The target was the DUF3052 domain-containing protein from Streptomyces longisporoflavus.

Target sequence: MSETARQASSGRDLAERLGFEPSQTVLVFGRGGECDQALRASIEEVTGAEVVNEEYADAVDVVLLWWRRDDGDLRDTLTRAKESLADGGRIWLLTPKVEHDGYVDPSEINDSGQAAGLGQTSSITLTRNWLAACLQPPAVM

Starting nanobody (VHH), numbered sequentially along the chain: EVQLVESGGGLVQAGGSLRLSCVASGIDISDALMAWYRQPPGNERDWVATIFGESTHLADSVKGRFTVSRDNAKNTLYLQMNSLEPEDTATYYCWDFLNEIWGQGTLVTVSS

Folding the sequences together gives this model.
Amino acid sequence: MSETARQASSGRDLAERLGFEPSQTVLVFGRGGECDQALRASIEEVTGAEVVNEEYADAVDVVLLWWRRDDGDLRDTLTRAKESLADGGRIWLLTPKVEHDGYVDPSEINDSGQAAGLGQTSSITLTRNWLAACLQPPAVM
Amino acid sequence: EVQLVESGGGLVQAGGSLRLSCVASGIDISDALMAWYRQPPGNERDWVATIFGESTHLADSVKGRFTVSRDNAKNTLYLQMNSLEPEDTATYYCWDFLNEIWGQGTLVTVSS
Repeated sequence: MSETARQASSGRDLAERLGFEPSQTVLVFGRGGECDQALRASIEEVTGAEVVNEEYADAVDVVLLWWRRDDGDLRDTLTRAKESLADGGRIWLLTPKVEHDGYVDPSEINDSGQAAGLGQTSSITLTRNWLAACLQPPAVM
Repeated sequence: EVQLVESGGGLVQAGGSLRLSCVASGIDISDALMAWYRQPPGNERDWVATIFGESTHLADSVKGRFTVSRDNAKNTLYLQMNSLEPEDTATYYCWDFLNEIWGQGTLVTVSS
């Protein structure tokens, strides 16, 4: 048995790839199925605070958005998520991989992001079945 | 290859206790994000508990009655279930976050 598989699967490593830092406020939107509670635990361990939901009144540093193709209008949802962001904030858009129901074409992610005033800055594999795309507003004058 | 094997299920009276085990191979569970789920007969899978590092998180319905732990030397995750109720009847599954791998499940039946 290889020890390298163990280190690559660490939730701490994944939270670092997503760029979570202590004291950040993280809003979680949508439903991540089985992954949702585990990812929340990983985030809270790093940030030191419970994640918030869409009823949270103040700006947040990160929005985690679980999204499947049939969840409605991605552009509208991203516009609302952007309105929740503090300056320098970002959205992690979490979508199923191509072989799964609810897959969202990369061109649709890019087009919907641009329509909402967001650019994609990175993408990573979150799990065997989920992708994560980072979307950010451009720097304003 | 990652595999998870649950065991320890069975028939138990209400108020009783069981300890479920999940033996992992192909993955070192010592720092993995792991969870327990359960599927009541005729229903969808419900989250029960998550363990990450030294942190554990439990669903409200089982807080105070269930605990999650692991034995790193045996590469085994545990679910200790106390004060069992008939609504705890379900097939219990161990789950690994990163690989999204399920075990085969172990059936727990709680009689009134």

All structures and binding effects described here were predicted by computation, and none was measured.

## Candidate 1: positions 29, 33, 50 and 98

Against the target, the Ile29Leu + Leu33Ile + Thr50Asn + Leu98Tyr variant was predicted to perform better than the starting design. In the binder's CDR1, residue 33 moved from target Gly11 to Leu14, a more substantial hydrophobic partner. In CDR3, Tyr98 lay against target Thr127 instead of Ser9 and kept the backbone-to-backbone hydrogen bond with Arg128. Asn50 in CDR2 only grazed the target, and residue 29 made no lasting contact.

Improved packing may explain the gain, but no single mutation could be credited. All four were carried forward in the template, the best design so far and the basis for the next candidate.

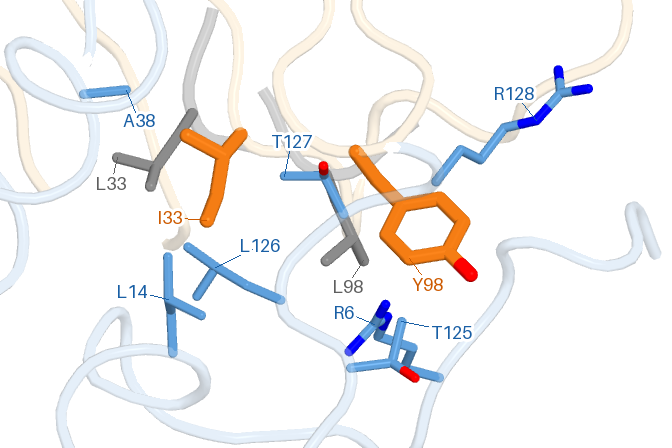
Leu98Tyr and Leu33Ile, with old side chains in gray, new ones in orange, and target residues including Leu14, Thr127 and Arg128 in blue. These views use one predicted model apiece and draw its polar contacts as dashes; the text counts only contacts that most of the models share.

## Candidate 2: position 100

What Glu100Gln did, basically, was sharply reduce predicted binding. In the template, this CDR3 glutamate hydrogen-bonded to target Thr127 and Asn129 and rested against Cys35. With glutamine, the binder could not be placed reliably. The two side chains are nearly the same size, so those bonds probably depended on the charged carboxylate. The template kept Glu100.

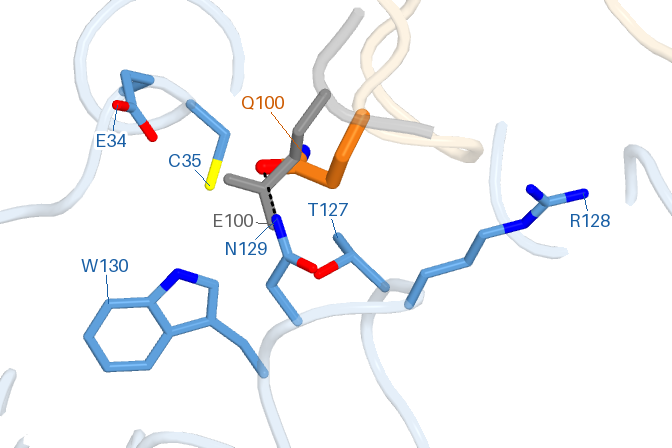
Glu100Gln with target residues including Cys35, Thr127 and Asn129.

## Candidate 3: positions 50 and 53

Under Asn50Thr + Gly53Arg, modelled binding was worse. Residue 50 touched the target only lightly in either form, while Arg53 brought a positive charge close to target Arg12. The binder also lost the contact of Phe52 with target Ala41 and the hydrogen bond from Ser55 to target Glu45. Charge repulsion may have unsettled CDR2, though the threonine could also have contributed. Neither mutation was kept.

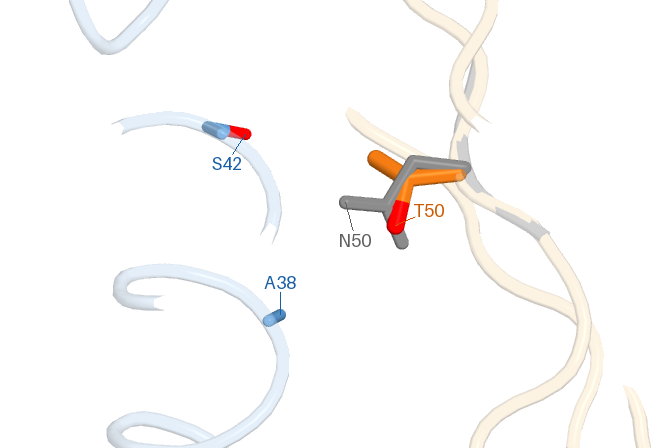
Asn50Thr near target Ala38 and Ser42, with the old binder laid onto the new pose.

## Candidate 4: positions 28 and 54

The Asp28Thr + Glu54Ile variant performed on par with the template in the prediction. Neither binder position had a lasting contact with the target before or after, which probably explains why removing both negative charges mattered so little. The template was unchanged.

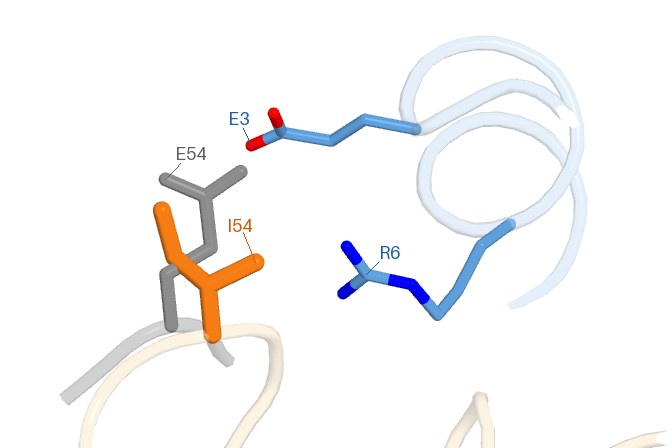
Glu54Ile with target Glu3 and Arg6.

## Candidate 5: position 97

Phe97Tyr greatly reduced computed binding. The binder's Phe97 sat among target Leu14, Cys35, Ala38, Leu126 and Thr127, a mostly nonpolar pocket between helices and a strand. The tyrosine variant had no dependable binding position. Its added hydroxyl was probably costly to bury without a suitable hydrogen-bond partner, and the template retained phenylalanine.

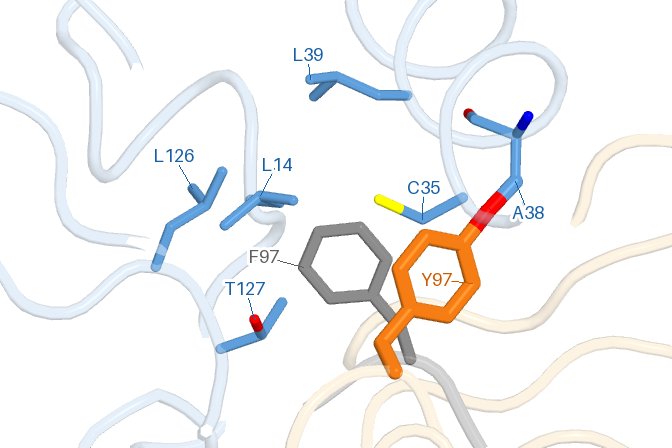
Phe97Tyr among target Leu14, Cys35, Ala38, Leu39, Leu126 and Thr127.

## Candidate 6: positions 28, 33, 54 and 100

Under Asp28Tyr + Ile33Leu + Glu54Arg + Glu100Tyr, predicted binding was far worse, and the arrangement of the complex was uncertain. In the template, residues 28 and 54 had no steady contacts, Ile33 touched target Leu14, and Glu100 bonded to target Thr127 and Asn129. Given candidate 2, loss of the carboxylate was the likeliest cause, although this set did not isolate it. The set was dropped.

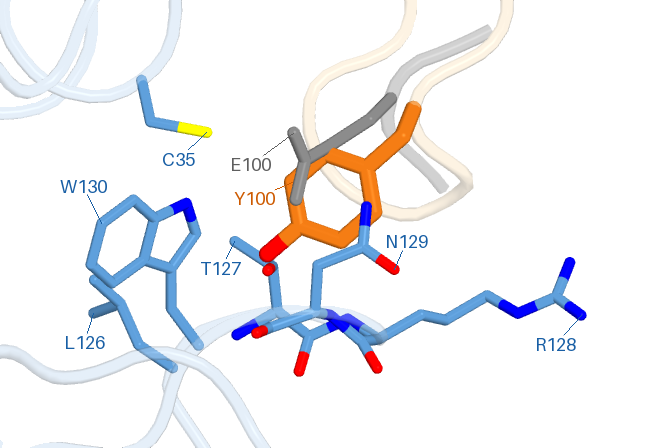
Glu100Tyr near target Cys35, Thr127 and Asn129, with the variant laid onto the earlier design's pose.

## Candidate 7: positions 31, 33, 50 and 99

Against the target, the Asp31Ser + Ile33Leu + Asn50Thr + Asn99Asp variant was predicted to perform far worse than the template. Of these binder residues, only Ile33 had been firmly engaged, with target Leu14. Asn50 had skimmed the target helix around Ala38, and Asn99 had brushed target Arg128. The variant gave no trustworthy complex, and the old contacts did not explain so large a loss. Nothing was carried forward.

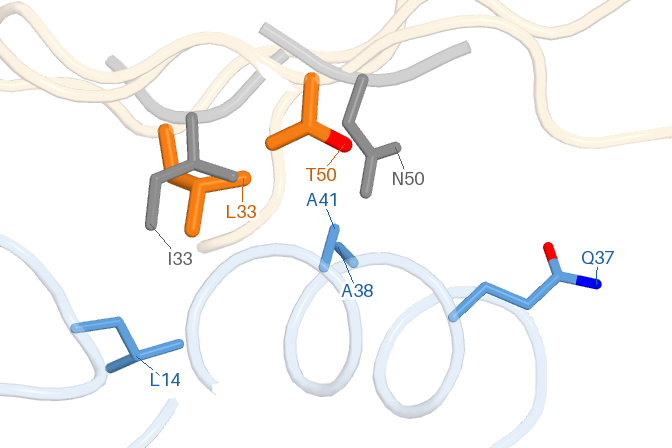
Ile33Leu and Asn50Thr with target Leu14, Gln37, Ala38 and Ala41.

## Candidate 8: positions 52 and 57

What Phe52His + His57Leu did was boost predicted binding. Phe52 had lain against target Gly11, Ala41, Ser42 and Glu45. His52 instead followed the target loop from Gly11 to Asp13, hydrogen-bonding to the backbone of Arg12 and Asp13. Leu57 covered target Ala41, Ser42 and Glu45, where His57 had reached only Ala41.

The binder's framework Trp47 also gained a backbone hydrogen bond to target Gln37 and contact with Ala38 and Ala41, while losses included the bond from Ser55 to target Glu45. The pair seemed to divide the work, with a polar ring for exposed backbone and an aliphatic side chain for the helix face. Both entered the template.

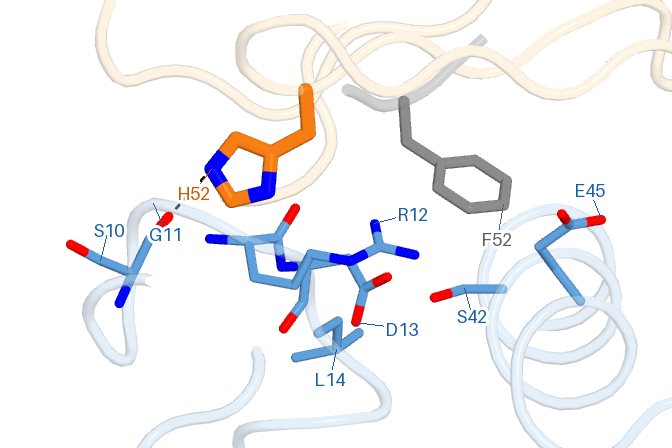
Phe52His with target residues including Gly11, Arg12, Asp13, Ser42 and Glu45.

## Candidate 9: position 100

Under Glu100Asp, computed binding was far worse. The binder's Glu100 had held its hydrogen bonds to target Thr127 and Asn129 despite the like charge of nearby target Glu34. Aspartate keeps the charge but is one methylene shorter, and the variant found no reliable placement. Together with Glu100Gln, this suggested that the site needed both charge and reach. Glutamate stayed.

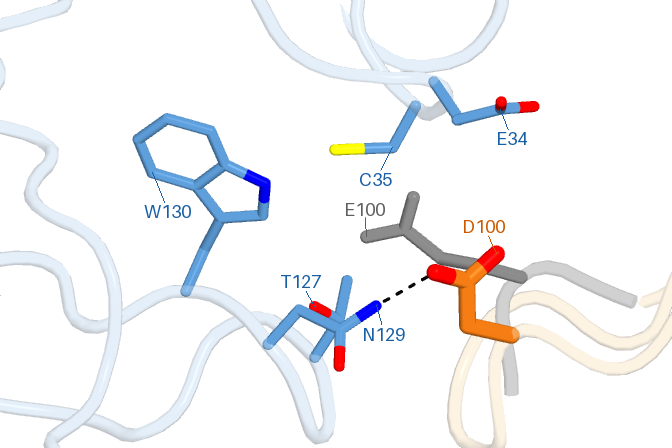
Glu100Asp with target Glu34, Cys35, Thr127, Asn129 and Trp130.

## Candidate 10: positions 33, 53, 57 and 97

The Ile33Ser + Gly53Ala + Leu57Pro + Phe97Tyr variant performed far worse than the template in the prediction, with no credible bound arrangement. It replaced the aliphatic side chains that had met target Leu14 and the helix around Ala41, and it repeated the tyrosine at binder position 97. That mutation had been very damaging alone, so the cost of the others could not be judged. None was adopted.

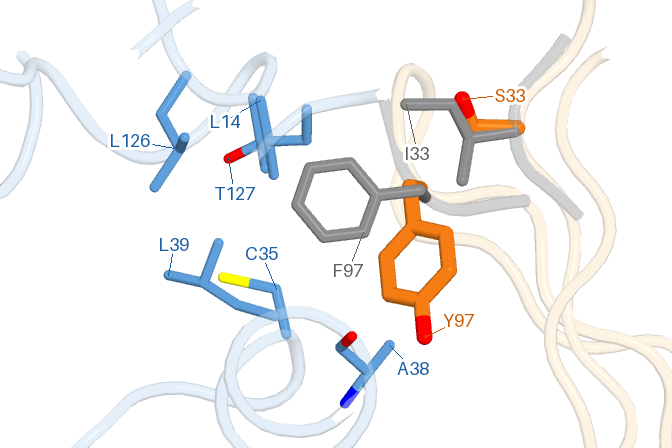
Phe97Tyr and Ile33Ser near target Leu14, Cys35, Ala38 and Leu126, with the variant laid onto the earlier design's pose.

## Candidate 11: position 98

Tyr98Leu basically left predicted binding as it was. Leucine gave up the tyrosine's contacts with target Thr125 and Thr127 but preserved the main-chain hydrogen bond with Arg128. The backbone pairing therefore appeared to matter more than the ring, at least in this template, which kept Tyr98.

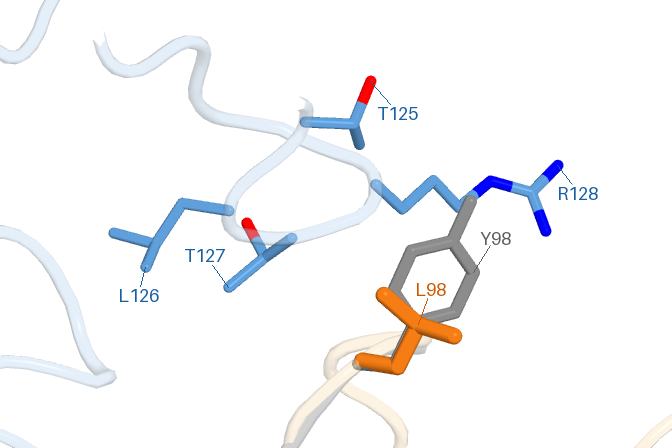
Tyr98Leu beside target Thr125, Leu126, Thr127 and Arg128.

## Candidate 12: positions 33, 52, 97 and 98

Under Ile33Leu + His52Arg + Phe97Trp + Tyr98Asp, modelled binding was worse, and the binder shifted on the target. Leu33 still met target Leu14, but Arg52 lost the histidine's bonds to the loop backbone and approached the positively charged target Arg17. Trp97 left target Cys35, Ala38 and Leu126 for Arg31, Trp66 and Trp130.

Asp98 bonded to target Thr127 and Asn129 in place of the Arg128 pairing, and binder Glu100 lost its hold on Thr127. The new contacts apparently did not repay those displaced, and the template stood.

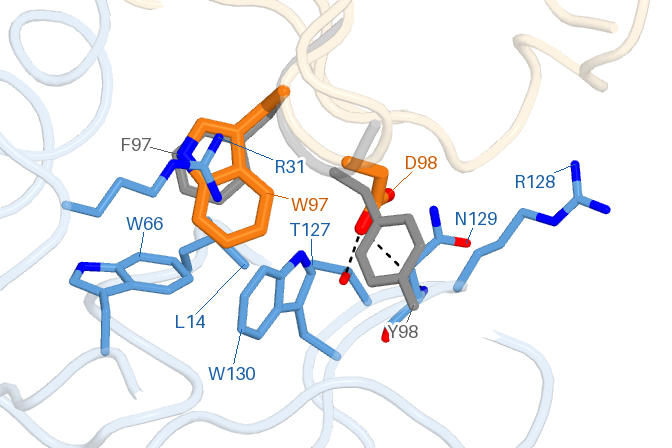
Phe97Trp and Tyr98Asp near target Arg31, Trp66, Thr127, Asn129 and Trp130, with the old binder laid onto the new pose.

## Candidate 13: positions 50 and 55

Against the target, the Asn50Thr + Ser55Val variant was predicted to perform far worse than the template. By this stage, the binder's Asn50 sat against target Ala38 and hydrogen-bonded to its backbone. Thr50 touched target Ala41 instead, and binder Trp47 also lost contact with Ala38. Val55 reached target Glu45, whereas serine had had no steady partner. The loosening around Ala38 was a plausible cause, and the pair was discarded.

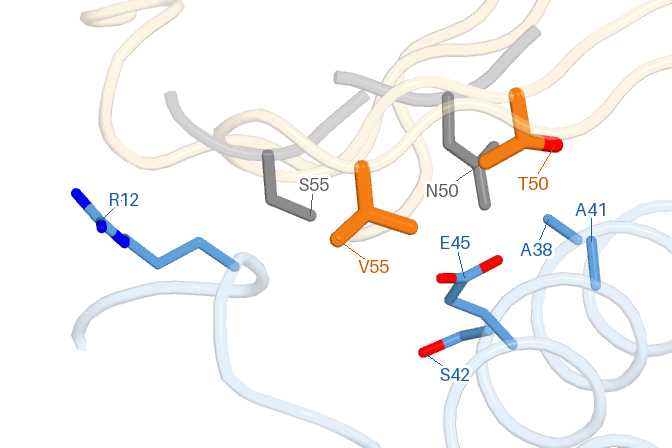
Asn50Thr and Ser55Val with target Arg12, Ala38, Ala41, Ser42 and Glu45.

## Candidate 14: position 55

What Ser55Val did alone was leave computed binding about the same. The valine just brushed target Gly11, and binder His52 lost its packing against target Asp13. This pointed to Asn50Thr, alone or in combination with the valine, as the source of the preceding loss. Ser55 remained in the template.

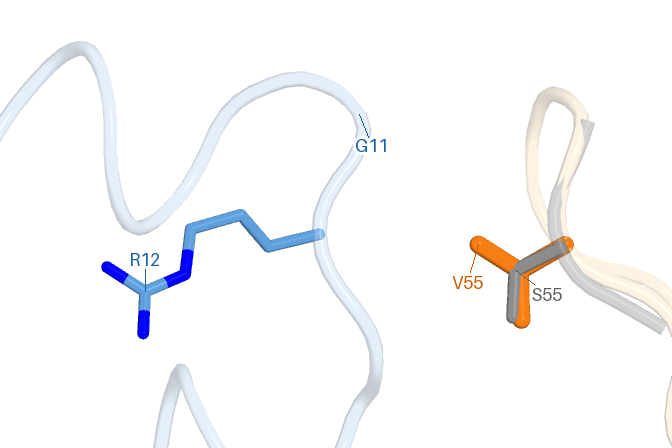
Ser55Val near target Gly11 and Arg12.

## Candidate 15: position 29

Under Leu29Val, predicted binding was essentially unaffected. Neither side chain engaged the target steadily, and CDR1 seemed to tolerate the smaller hydrophobic residue. The mutation was not taken up.

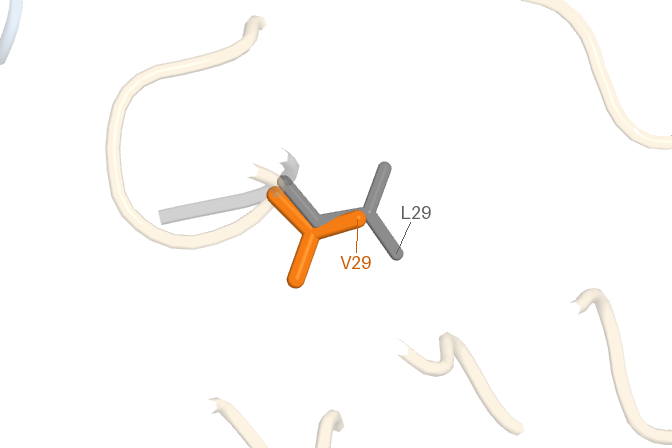
Leu29Val, with no target residue close enough to be drawn.

## Candidate 16: positions 50 and 54

The Asn50Thr + Glu54Ser variant was computed to perform worse than the template. Thr50 lost the hydrogen bond to the backbone of target Ala38 and kept only a glancing contact, while residue 54 stayed unengaged. Threonine's hydroxyl probably could not reach as far as the asparagine amide. The template was retained.

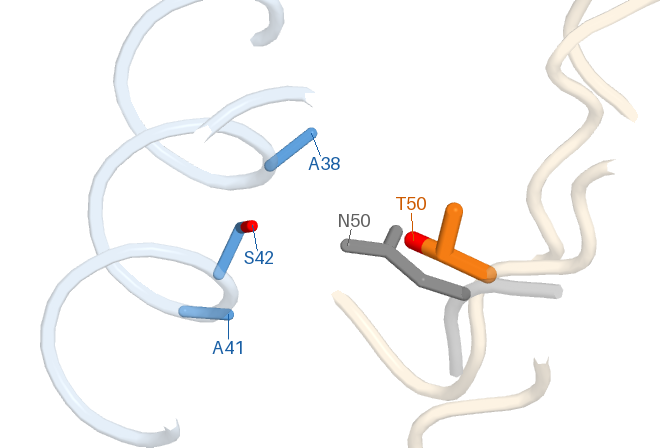
Asn50Thr beside target Ala38, Ala41 and Ser42.

## Candidate 17: position 50

Asn50Trp sharply reduced modelled binding. The tryptophan leaned on target Ser42, the bond to the Ala38 backbone disappeared, and binder Trp47 again lost contact with target Ala38. This single mutation supported the inference that a compact amide suited the space against the helix better than a bulky ring. Asn50 was kept.

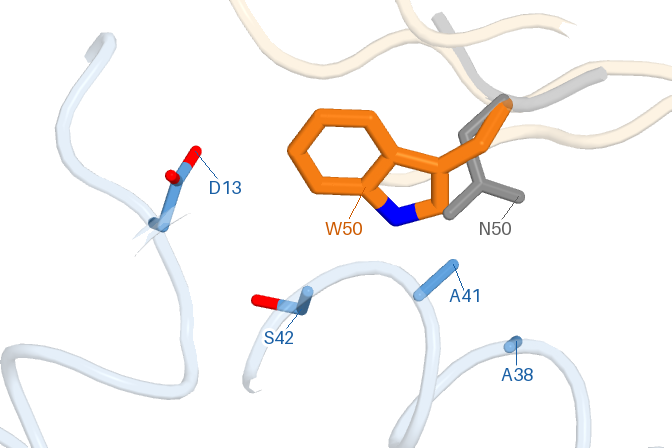
Asn50Trp with target Asp13, Ala38, Ala41 and Ser42.

## Candidate 18: position 99

Under Asn99Leu, predicted binding was better. The binder's Asn99 had made only faint contact with target Arg128, whereas Leu99 lay against it and formed a hydrogen bond to it through the binder's backbone. The starting design had made such a bond with asparagine, so leucine probably helped by steadying it, perhaps by packing along the aliphatic part of the arginine. The mutation was carried forward.

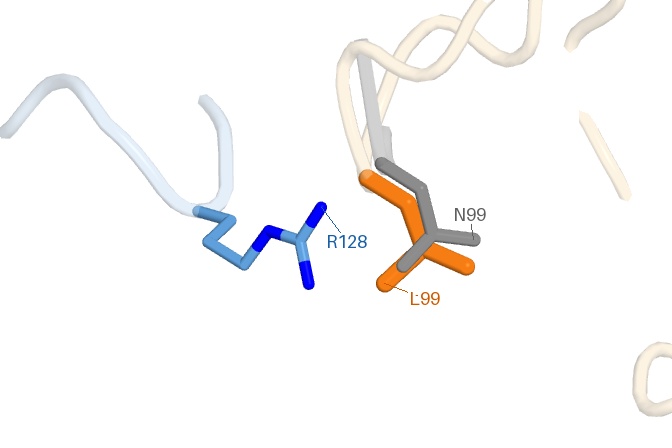
Asn99Leu beside target Arg128.

## The final design

Candidate 18 was the best design overall and was predicted to bind far better than the start, with a confidently modelled interface. It carried Ile29Leu + Leu33Ile + Thr50Asn + Phe52His + His57Leu + Leu98Tyr + Asn99Leu.

Final sequence: EVQLVESGGGLVQAGGSLRLSCVASGIDLSDAIMAWYRQPPGNERDWVANIHGESTLLADSVKGRFTVSRDNAKNTLYLQMNSLEPEDTATYYCWDFYLEIWGQGTLVTVSS

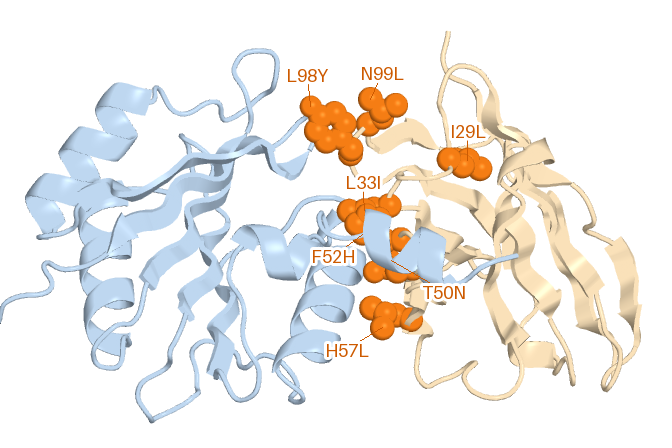
The whole final complex, with the target in pale blue, the binder in pale orange, and side chains that differ from the start as orange spheres.

## What the predictions favored

In CDR3, the predictions favored phenylalanine at 97 for the target's nonpolar pocket and glutamate at 100 for hydrogen bonds to target Thr127 and Asn129. Between them, the binder's backbone engaged target Arg128, with either tyrosine or leucine serving at 98 and leucine preferred to asparagine at 99.

In CDR2, they favored asparagine at 50 for the backbone of target Ala38, along with the pairing of a polar histidine at 52 near target Arg12 and a hydrophobic leucine at 57 against target Ala41 and Glu45. The binder's Tyr37, Trp47, Trp95 and Trp102 completed the interface along the target stretch from Glu34 to Ala41, but were never varied. The mutations at 28, 29, 54 and 55 made little difference when tried apart from other positions.

The predictions argued most clearly against a hydroxyl on the ring at 97, a neutral or shorter side chain at 100, and a bulky residue at 50. Threonine at 50 and arginines at 52 or 53, close to the target's own arginines, also looked worth avoiding, though that evidence came only from combined mutations.